# Side-chain replacements at the interface of a nanobody and a bacterial nucleotidyl transferase domain

## The starting interface

The starting design is a 116-residue nanobody (VHH) set against helices, a strand and nearby loops of a bacterial polymerase nucleotidyl transferase domain-containing protein. All complexes described here are computed models, and the binding outcomes drawn from them are predictions rather than measurements.

Target sequence: MDKEMLDTINQYKKNLEALGIRAKKIIIYGSYASGNARTDSDLDLLVLSNDLKNMDLWERLCILGRARLGIKRPMEILGMTEEEYETEHGFSFIRDEVKAKGIEII

Starting binder sequence: QLQLVESGGGLVQAGGSLRLSCTASGSVYHMGWFRQGPGKEREFVAYISRSQTNRYYADSVKGRFTISRDNAKNTLYLQMNSLKSEDTAVYYCAALDRRPYGHEVWGKGTRVTVSS

This is the structural model for those sequences.
Amino acid sequence: MDKEMLDTINQYKKNLEALGIRAKKIIIYGSYASGNARTDSDLDLLVLSNDLKNMDLWERLCILGRARLGIKRPMEILGMTEEEYETEHGFSFIRDEVKAKGIEII
Amino acid sequence: QLQLVESGGGLVQAGGSLRLSCTASGSVYHMGWFRQGPGKEREFVAYISRSQTNRYYADSVKGRFTISRDNAKNTLYLQMNSLKSEDTAVYYCAALDRRPYGHEVWGKGTRVTVSS
């Protein structure tokens, strides 16, 4: 992971905190985690935060999207609580892409 | 400011199909469809990410509705098959504005009426 990407994720984390979302973990997945990223690839992040507990999918997408303020890098951000993350079973995106291949930043 | 315009609503017989469209006046991030039936609260129908790799559907529409988008045209679609009377609603397009980032924008809606 290069320094520019880490700086980007740290800035995103600060933006989340300014919106009241405290990230317990931020996990890189997708092409950047597998080493197949191109220069135009999105940085795919999964944010784990219990501050998302009372938000539905769309509310989470809205606030996680707002946290991109000031960041030029293309990003796609999903969010869930730690409990939601830990209770995934069977064949799923979380098991196969995030847990198996993801790179935890914090 | 970012504007969303829905089209394609109308009257259709139960079991029939309709395709809804929503055109954004500028670049958008994530997009989705919501609906509000008579006397009900607005409910989520479907979501598609900007990259188009993540799609989610409400349980009541899974297998019958398909969400898609054309990023070059800033257009969102909802293909609705096997329509039921309970699908009668005003359907709203929603999007996250890419600039200013993450601001939620809604269309005015398009009416779908499913008759027996």

Residues are numbered sequentially along each chain, not by an antibody scheme. On the helical side of the site, binder Phe34, Tyr47, Ala94 and Leu96 surround target Trp58. Binder Tyr47 and Leu96 also meet target Leu61, and Leu96 reaches target Cys62. Binder Phe44 and Tyr56 rest on target Leu57, and binder Tyr101 on target Leu69.

The strand side is more polar. Target Glu76 forms hydrogen bonds with binder Ser49 and Ser51 and lies against binder His30, while binder Arg50 forms a salt bridge with target Asp42. Binder Tyr29 leans on target Arg68 and hydrogen-bonds to the backbone of target Met75.

In each round, replacements are made in the best binder so far, called the parent sequence, and the variant is compared with it.

## The polar strand and the hydrophobic helix face

In round 1, p.Ser49Phe is predicted to be detrimental for binding to the target. Binder Ser49 hydrogen-bonds to target Glu76, whereas the variant has no reliable placement on the target. A bulky ring without a hydrogen-bond donor presumably fits poorly beside this carboxylate. The parent sequence is kept.

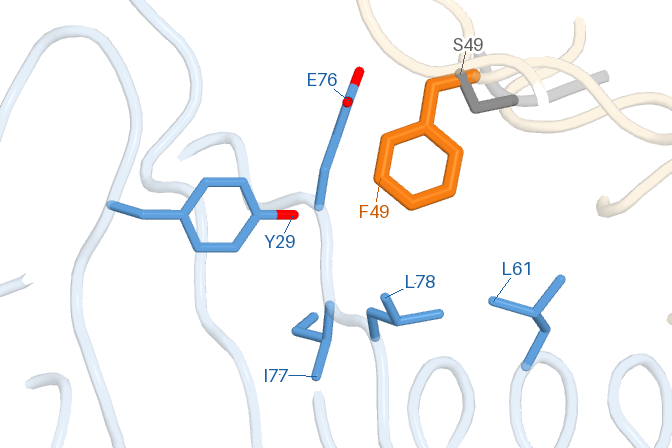
Close-up of p.Ser49Phe, with the old side chain in gray, the new one in orange and target residues, including Glu76, Ile77 and Leu78, in blue. Only one of the repeated predictions is pictured each time, with dashes for its possible hydrogen bonds; the text counts only contacts that most of the models share.

In round 2, incorporating p.His30Trp and p.Leu96Met is expected to leave affinity about the same. Binder residue 30 moves from target Glu76 to target Trp58 and Leu61, while binder residue 96 gives up those same hydrophobic partners and keeps target Cys62. The indole may make up for packing that the methionine loses. Neither replacement is carried forward.

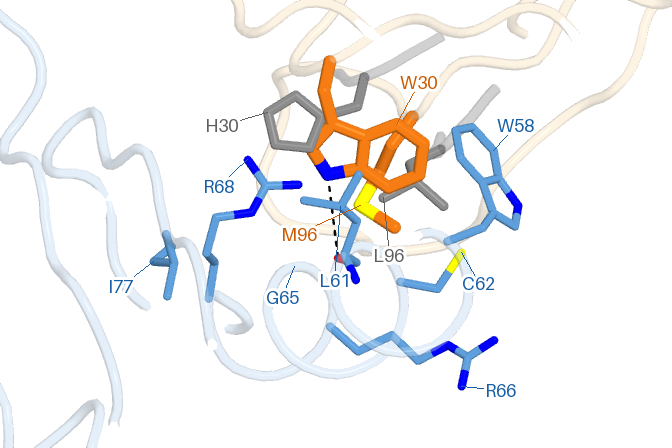
Replacements p.His30Trp and p.Leu96Met near target Trp58, Leu61 and Cys62.

In round 3, with p.Arg50Tyr and p.Ala94Thr present, modelled binding appears diminished. The parent's Arg50 pairs with target Asp42 and its Ala94 sits against target Trp58, but the variant's contacts are uncertain. Loss of the charge pair, crowding by the branched threonine, or both could be responsible. Both replacements are dropped.

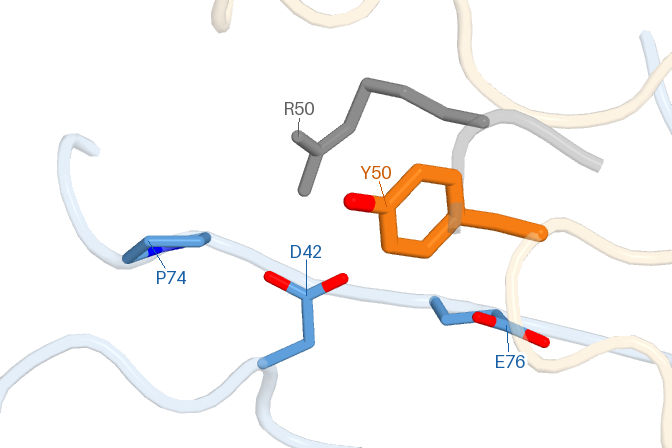
Replacement p.Arg50Tyr with target Asp42, Pro74 and Glu76.

In round 4, p.Tyr47Phe leaves the binder's predicted hold on the target much as it was. The ring stays against target Leu61 and exchanges target Trp58 for Leu57. This suggests that the hydroxyl adds little on such a nonpolar surface. The parent sequence retains Tyr47.

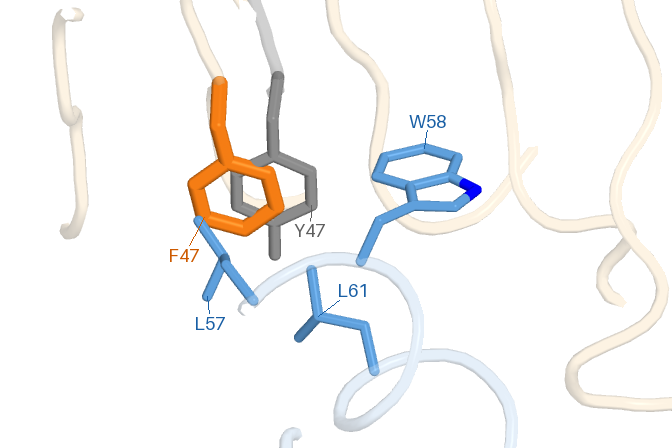
Replacement p.Tyr47Phe with target Leu57, Trp58 and Leu61.

In round 5, the variant carrying p.Ser51Tyr, p.Tyr56Asp and p.Gly102Arg behaves in the model as a severely compromised binder. In the parent, Ser51 hydrogen-bonds to target Glu76, Tyr56 covers target Leu57, and Gly102 grazes target Cys62, Gly65 and Arg66. The variant cannot be placed with confidence and is discarded. Bulk at a polar site, a charge beside a leucine and repulsion between arginines are plausible causes that this round cannot separate.

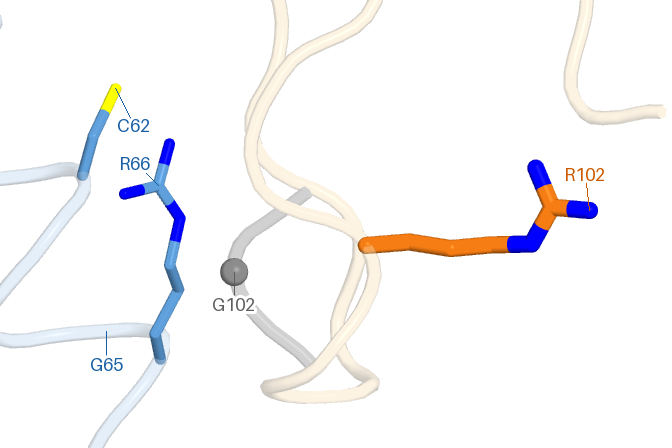
Replacement p.Gly102Arg, with the variant laid onto the earlier design's pose, beside target Cys62, Gly65 and Arg66.

## The helical surface from target Trp58 to Leu69

In round 6, the model indicates that p.Tyr101Phe probably leaves recognition of the target intact. The ring shifts from target Leu69 to target Arg68, apparently trading one packing partner for a comparable one. The parent sequence is unchanged.

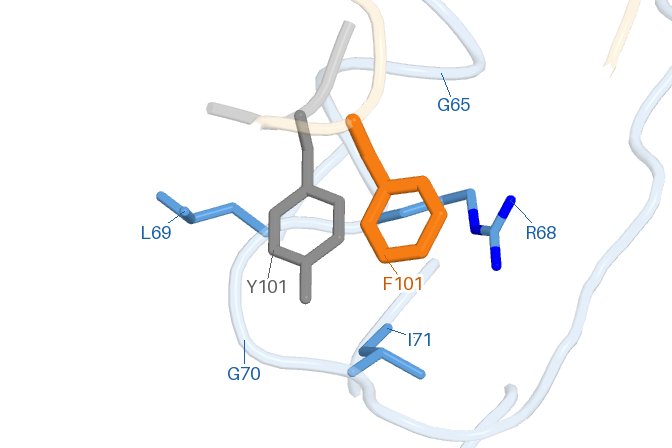
Replacement p.Tyr101Phe near target Gly65, Arg68 and Leu69.

In round 7, p.Arg98Ala is predicted to be roughly neutral for binding. Neither side chain holds a persistent target contact, which may explain the tolerance. Binder Tyr29 adds packing against target Met75 without evident benefit, and the parent keeps Arg98.

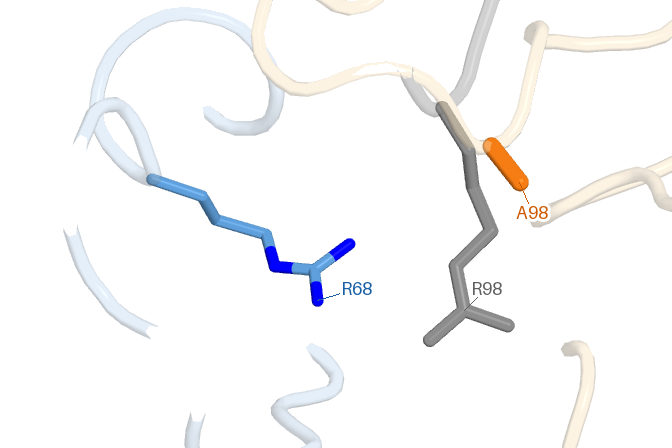
Replacement p.Arg98Ala with target Arg68.

In round 8, incorporating p.Gly102Asp and p.Glu104Thr is expected to boost affinity. Binder Glu104 only skims target Trp58 and Cys62, whereas Thr104 both packs against and hydrogen-bonds to the tryptophan. Threonine's methyl and hydroxyl groups suit an indole, which offers a nonpolar face and an NH donor. Binder Asp102, like the glycine, makes only marginal contact with target Cys62, Gly65 and Arg66, although its charge may complement the arginine. The contributions are not separated, and both replacements enter the parent sequence.

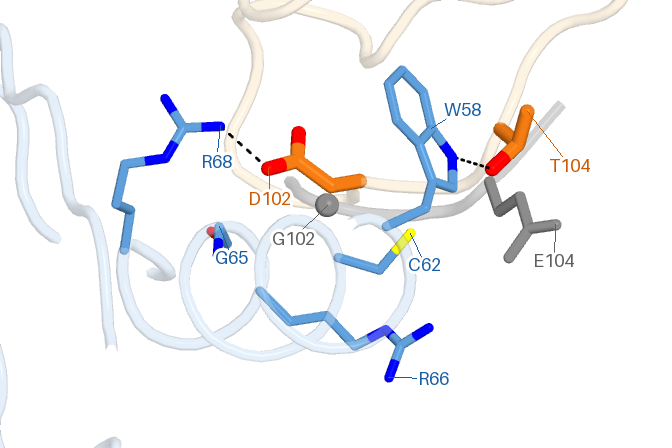
Replacements p.Gly102Asp and p.Glu104Thr near target Trp58, Cys62 and Arg66.

In round 9, in the presence of p.Thr104Gly, computed binding appears greatly diminished. Glycine loses the hydrogen bond and packing with target Trp58, merely brushing it and Cys62. Binder Tyr47 also leaves target Trp58, and binder His30 leaves target Leu61. New packing of binder Trp106 on target Trp58 does not compensate. This single replacement points to an important role for the Thr104 side chain, which is retained.

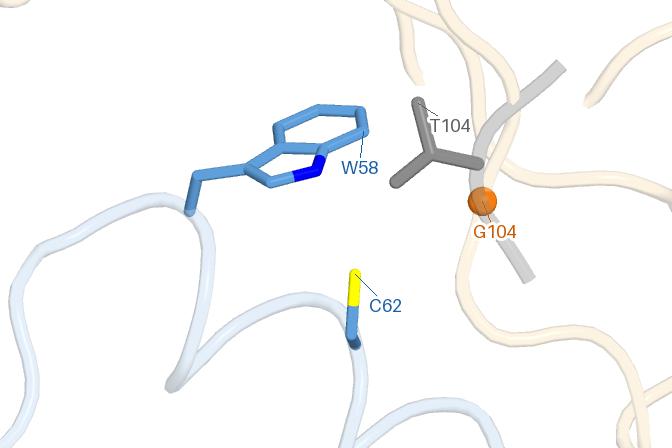
Replacement p.Thr104Gly with target Trp58 and Cys62.

## Target Glu76, Leu78 and the adjoining helices

In round 10, p.Ser49Arg leaves the predicted hold on the target looser. Ser49 is only in slight contact with target Glu76 in this parent, while arginine lies against it and forms a salt bridge with target Asp44. However, binder Ser51 loses a hydrogen bond to target Glu76, binder Asn54 loses packing on target Leu78, and binder Arg98 approaches the like charge of target Arg68. The long side chain seems to cost its neighbours more than it gains, and it is not adopted.

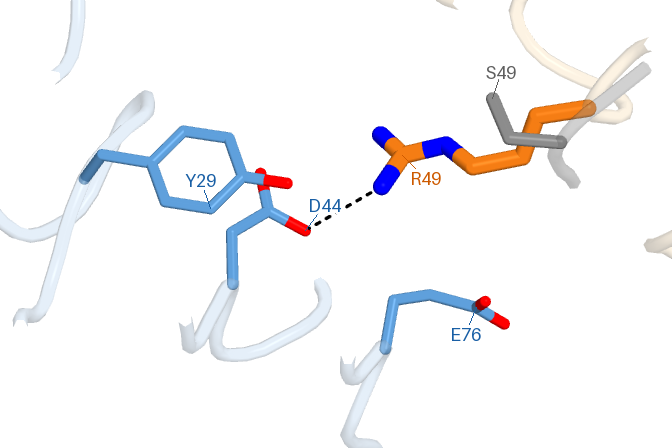
Replacement p.Ser49Arg with target Tyr29, Asp44 and Glu76.

In round 11, the variant with p.Tyr29Phe and p.Tyr47Thr is modelled as a much poorer binder. Binder residue 29 keeps target Arg68 and gains target Glu76, but no longer hydrogen-bonds to the target Met75 backbone. Binder residue 47 keeps target Leu57 and Trp58 but falls short of Leu61. Elsewhere, binder Tyr56 gains target Leu78 and Phe93, and binder His30 loses target Glu76. Either the missing hydroxyl or the missing ring could underlie the decline, and the parent sequence stands.

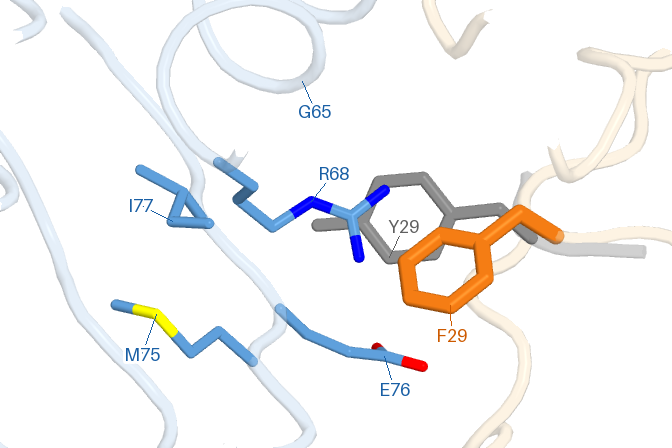
Replacement p.Tyr29Phe near target Arg68, Met75 and Glu76.

In round 12, according to the model, p.Tyr56Phe with p.Thr104Tyr probably impairs recognition severely. Binder residue 56 moves from target Leu57 and Phe91 to Leu78 and Phe93. Binder Tyr104 lies against target Trp58 and Cys62 but lacks the threonine's hydrogen bond. Binder His30, Tyr47 and Leu96 lose target Leu61, Leu57 and Cys62, respectively. A large ring at binder position 104 may disturb the surrounding fit, though the other replacement could contribute. Neither is kept.

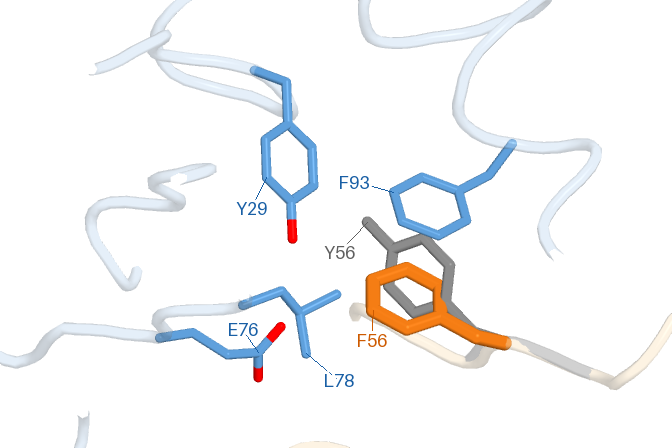
Replacement p.Tyr56Phe, with the old binder laid onto the new pose, near target Leu78 and Phe93.

In round 13, p.Asp102Arg with p.Thr104Ala is predicted to be strongly detrimental for binding. No dependable binding geometry emerges. Alanine cannot reproduce the threonine's hydrogen bond to target Trp58, and arginine puts a positive charge where the aspartate grazes target Arg66. Both effects may matter, and the variant is set aside.

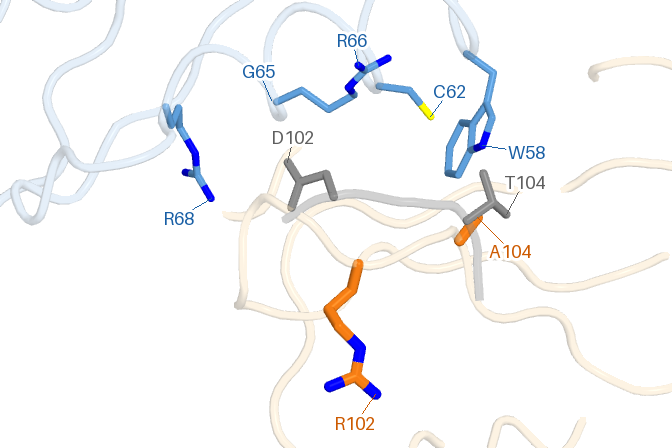
Replacements p.Asp102Arg and p.Thr104Ala near target Trp58, Arg66 and Arg68.

In round 14, incorporating p.Asn54Ile is expected to raise affinity. Binder Asn54 presents a polar amide to target Leu78 and Phe93. Isoleucine keeps both contacts and adds target Tyr29, so its branched hydrocarbon probably matches this patch better. Binder Tyr101 gains packing on target Gly65 and binder Asp102 on target Cys62, although binder Ser51 loses a hydrogen bond to target Glu76. The replacement joins the parent sequence.

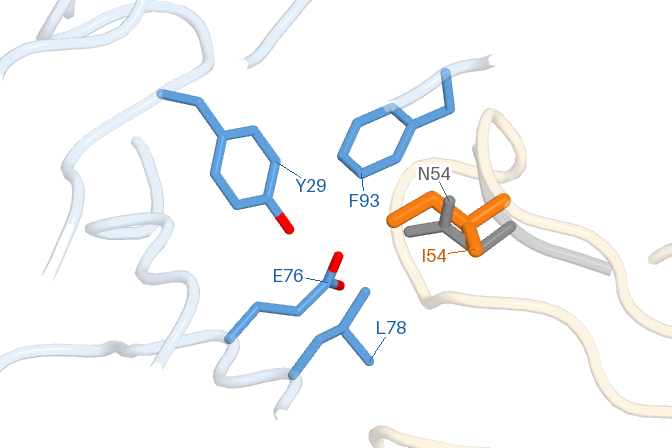
Replacement p.Asn54Ile near target Tyr29, Leu78 and Phe93.

## The charged borders at target Arg66 and Glu76

In round 15, with p.Ser49His, p.Leu96Asn and p.Asp102Arg present, modelled binding appears sharply diminished. Binder His49 packs against and hydrogen-bonds to target Glu76, which the serine scarcely reaches. Binder residue 96, however, keeps target Trp58 while losing Leu61 and Cys62. The parent's Asp102 contacts target Cys62 and forms a salt bridge with target Arg66, whereas binder Arg102 only brushes the latter. The binder shifts, its His30 gaining target Trp58 and its Ile54 losing target Leu78. Lost nonpolar packing and charge reversal plausibly outweigh any gain, and none of the replacements is kept.

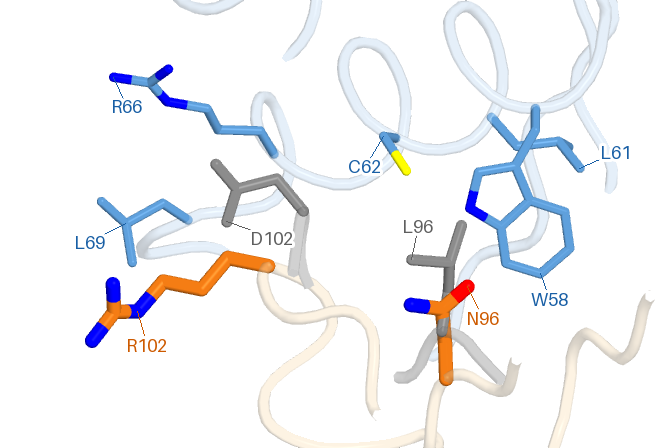
Replacements p.Leu96Asn and p.Asp102Arg near target Trp58, Leu61, Cys62 and Arg66.

In round 16, p.Gln52Gly, p.Asp102Gly and p.Thr104Ala together loosen the predicted hold on the target. Binder residue 52 has no lasting target contact in either form. Binder Gly102 and Ala104 make only glancing contacts, forfeiting close packing, the salt bridge to target Arg66 and the hydrogen bond to target Trp58. Binder Tyr101 also leaves target Gly65. These losses along the helix are the likely cause, and the parent sequence is retained.

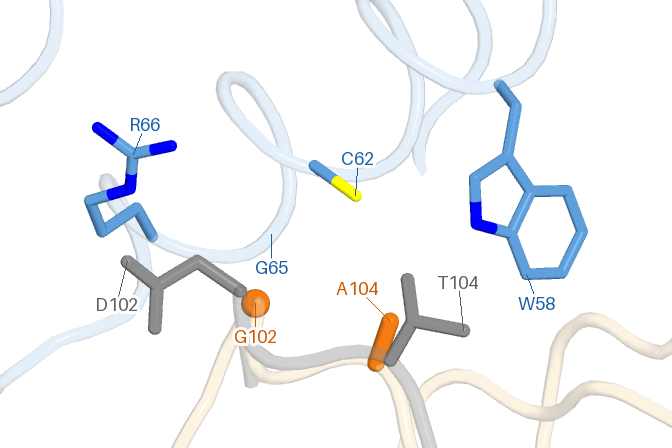
Replacements p.Asp102Gly and p.Thr104Ala with target Trp58, Cys62, Gly65 and Arg66.

In round 17, the variant carrying p.Val28Thr, p.Ser49Asn and p.Gln52Gly behaves in the model as an improved binder. Binder Asn49 turns the serine's marginal contact with target Glu76 into a hydrogen bond, perhaps because the amide reaches farther with little extra bulk. Binder residues 28 and 52 have no stable target contacts before or after, so contacts do not explain any part they play. Binder Arg98 gains a salt bridge with target Asp42 while nearing the like charge of target Arg68. All three replacements are carried forward, with no individual credit established.

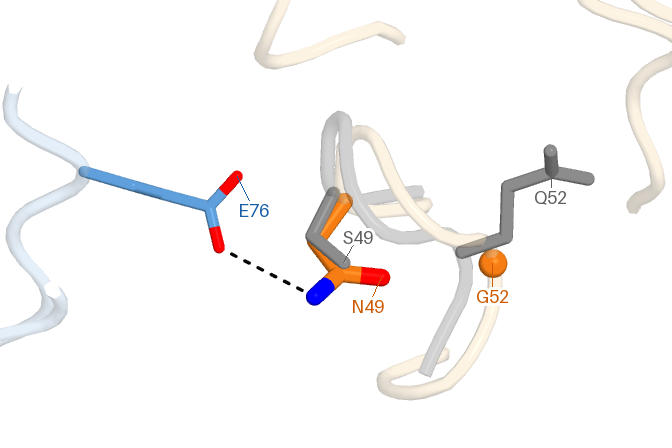
Replacements p.Ser49Asn and p.Gln52Gly with target Glu76.

## The complete interface

The best design overall combines p.Val28Thr, p.Ser49Asn, p.Gln52Gly, p.Asn54Ile, p.Gly102Asp and p.Glu104Thr. It is predicted to bind far better than the starting design, and its interface is modelled with confidence.

Final binder sequence: QLQLVESGGGLVQAGGSLRLSCTASGSTYHMGWFRQGPGKEREFVAYINRSGTIRYYADSVKGRFTISRDNAKNTLYLQMNSLKSEDTAVYYCAALDRRPYDHTVWGKGTRVTVSS

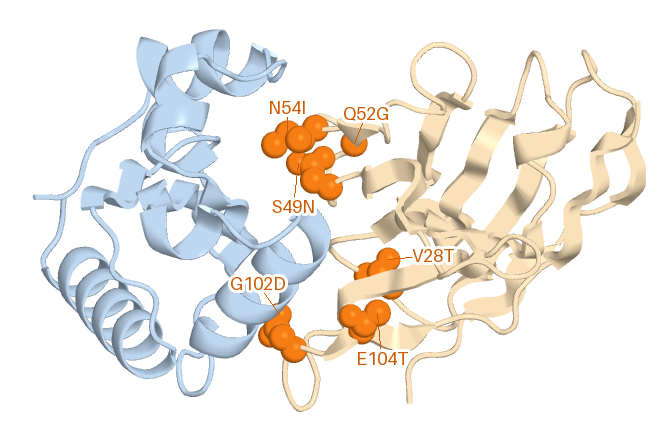
The whole final complex, with the target in pale blue, the binder in pale orange and side chains that differ from the start as orange spheres.

The predictions favor a hydrophobic core over target Leu57, Trp58 and Leu61, supplied by binder Phe34, Phe44, Tyr47, Tyr56, Ala94 and Leu96, with phenylalanine about as suitable at position 47. Beside it, they favor threonine at binder position 104, which both packs and hydrogen-bonds at target Trp58, and a branched nonpolar residue at binder position 54, facing target Tyr29, Leu78, Phe91 and Phe93.

At the borders, the favored designs have a compact hydrogen-bond donor at binder position 49 for target Glu76, arginine at binder position 50 for target Asp42, and aspartate at binder position 102 near target Arg66 and Arg68. In the final model, that aspartate pairs with target Arg68, and binder Arg98 engages target Asp42 and the Met75 backbone. These border preferences rest largely on combined replacements and are less certain.

The predictions disfavor phenylalanine or arginine at binder position 49 and glycine at 104. In combined variants they also disfavor alanine or tyrosine at 104, arginine at 102, and small polar or charged residues at core positions 47, 56 and 96.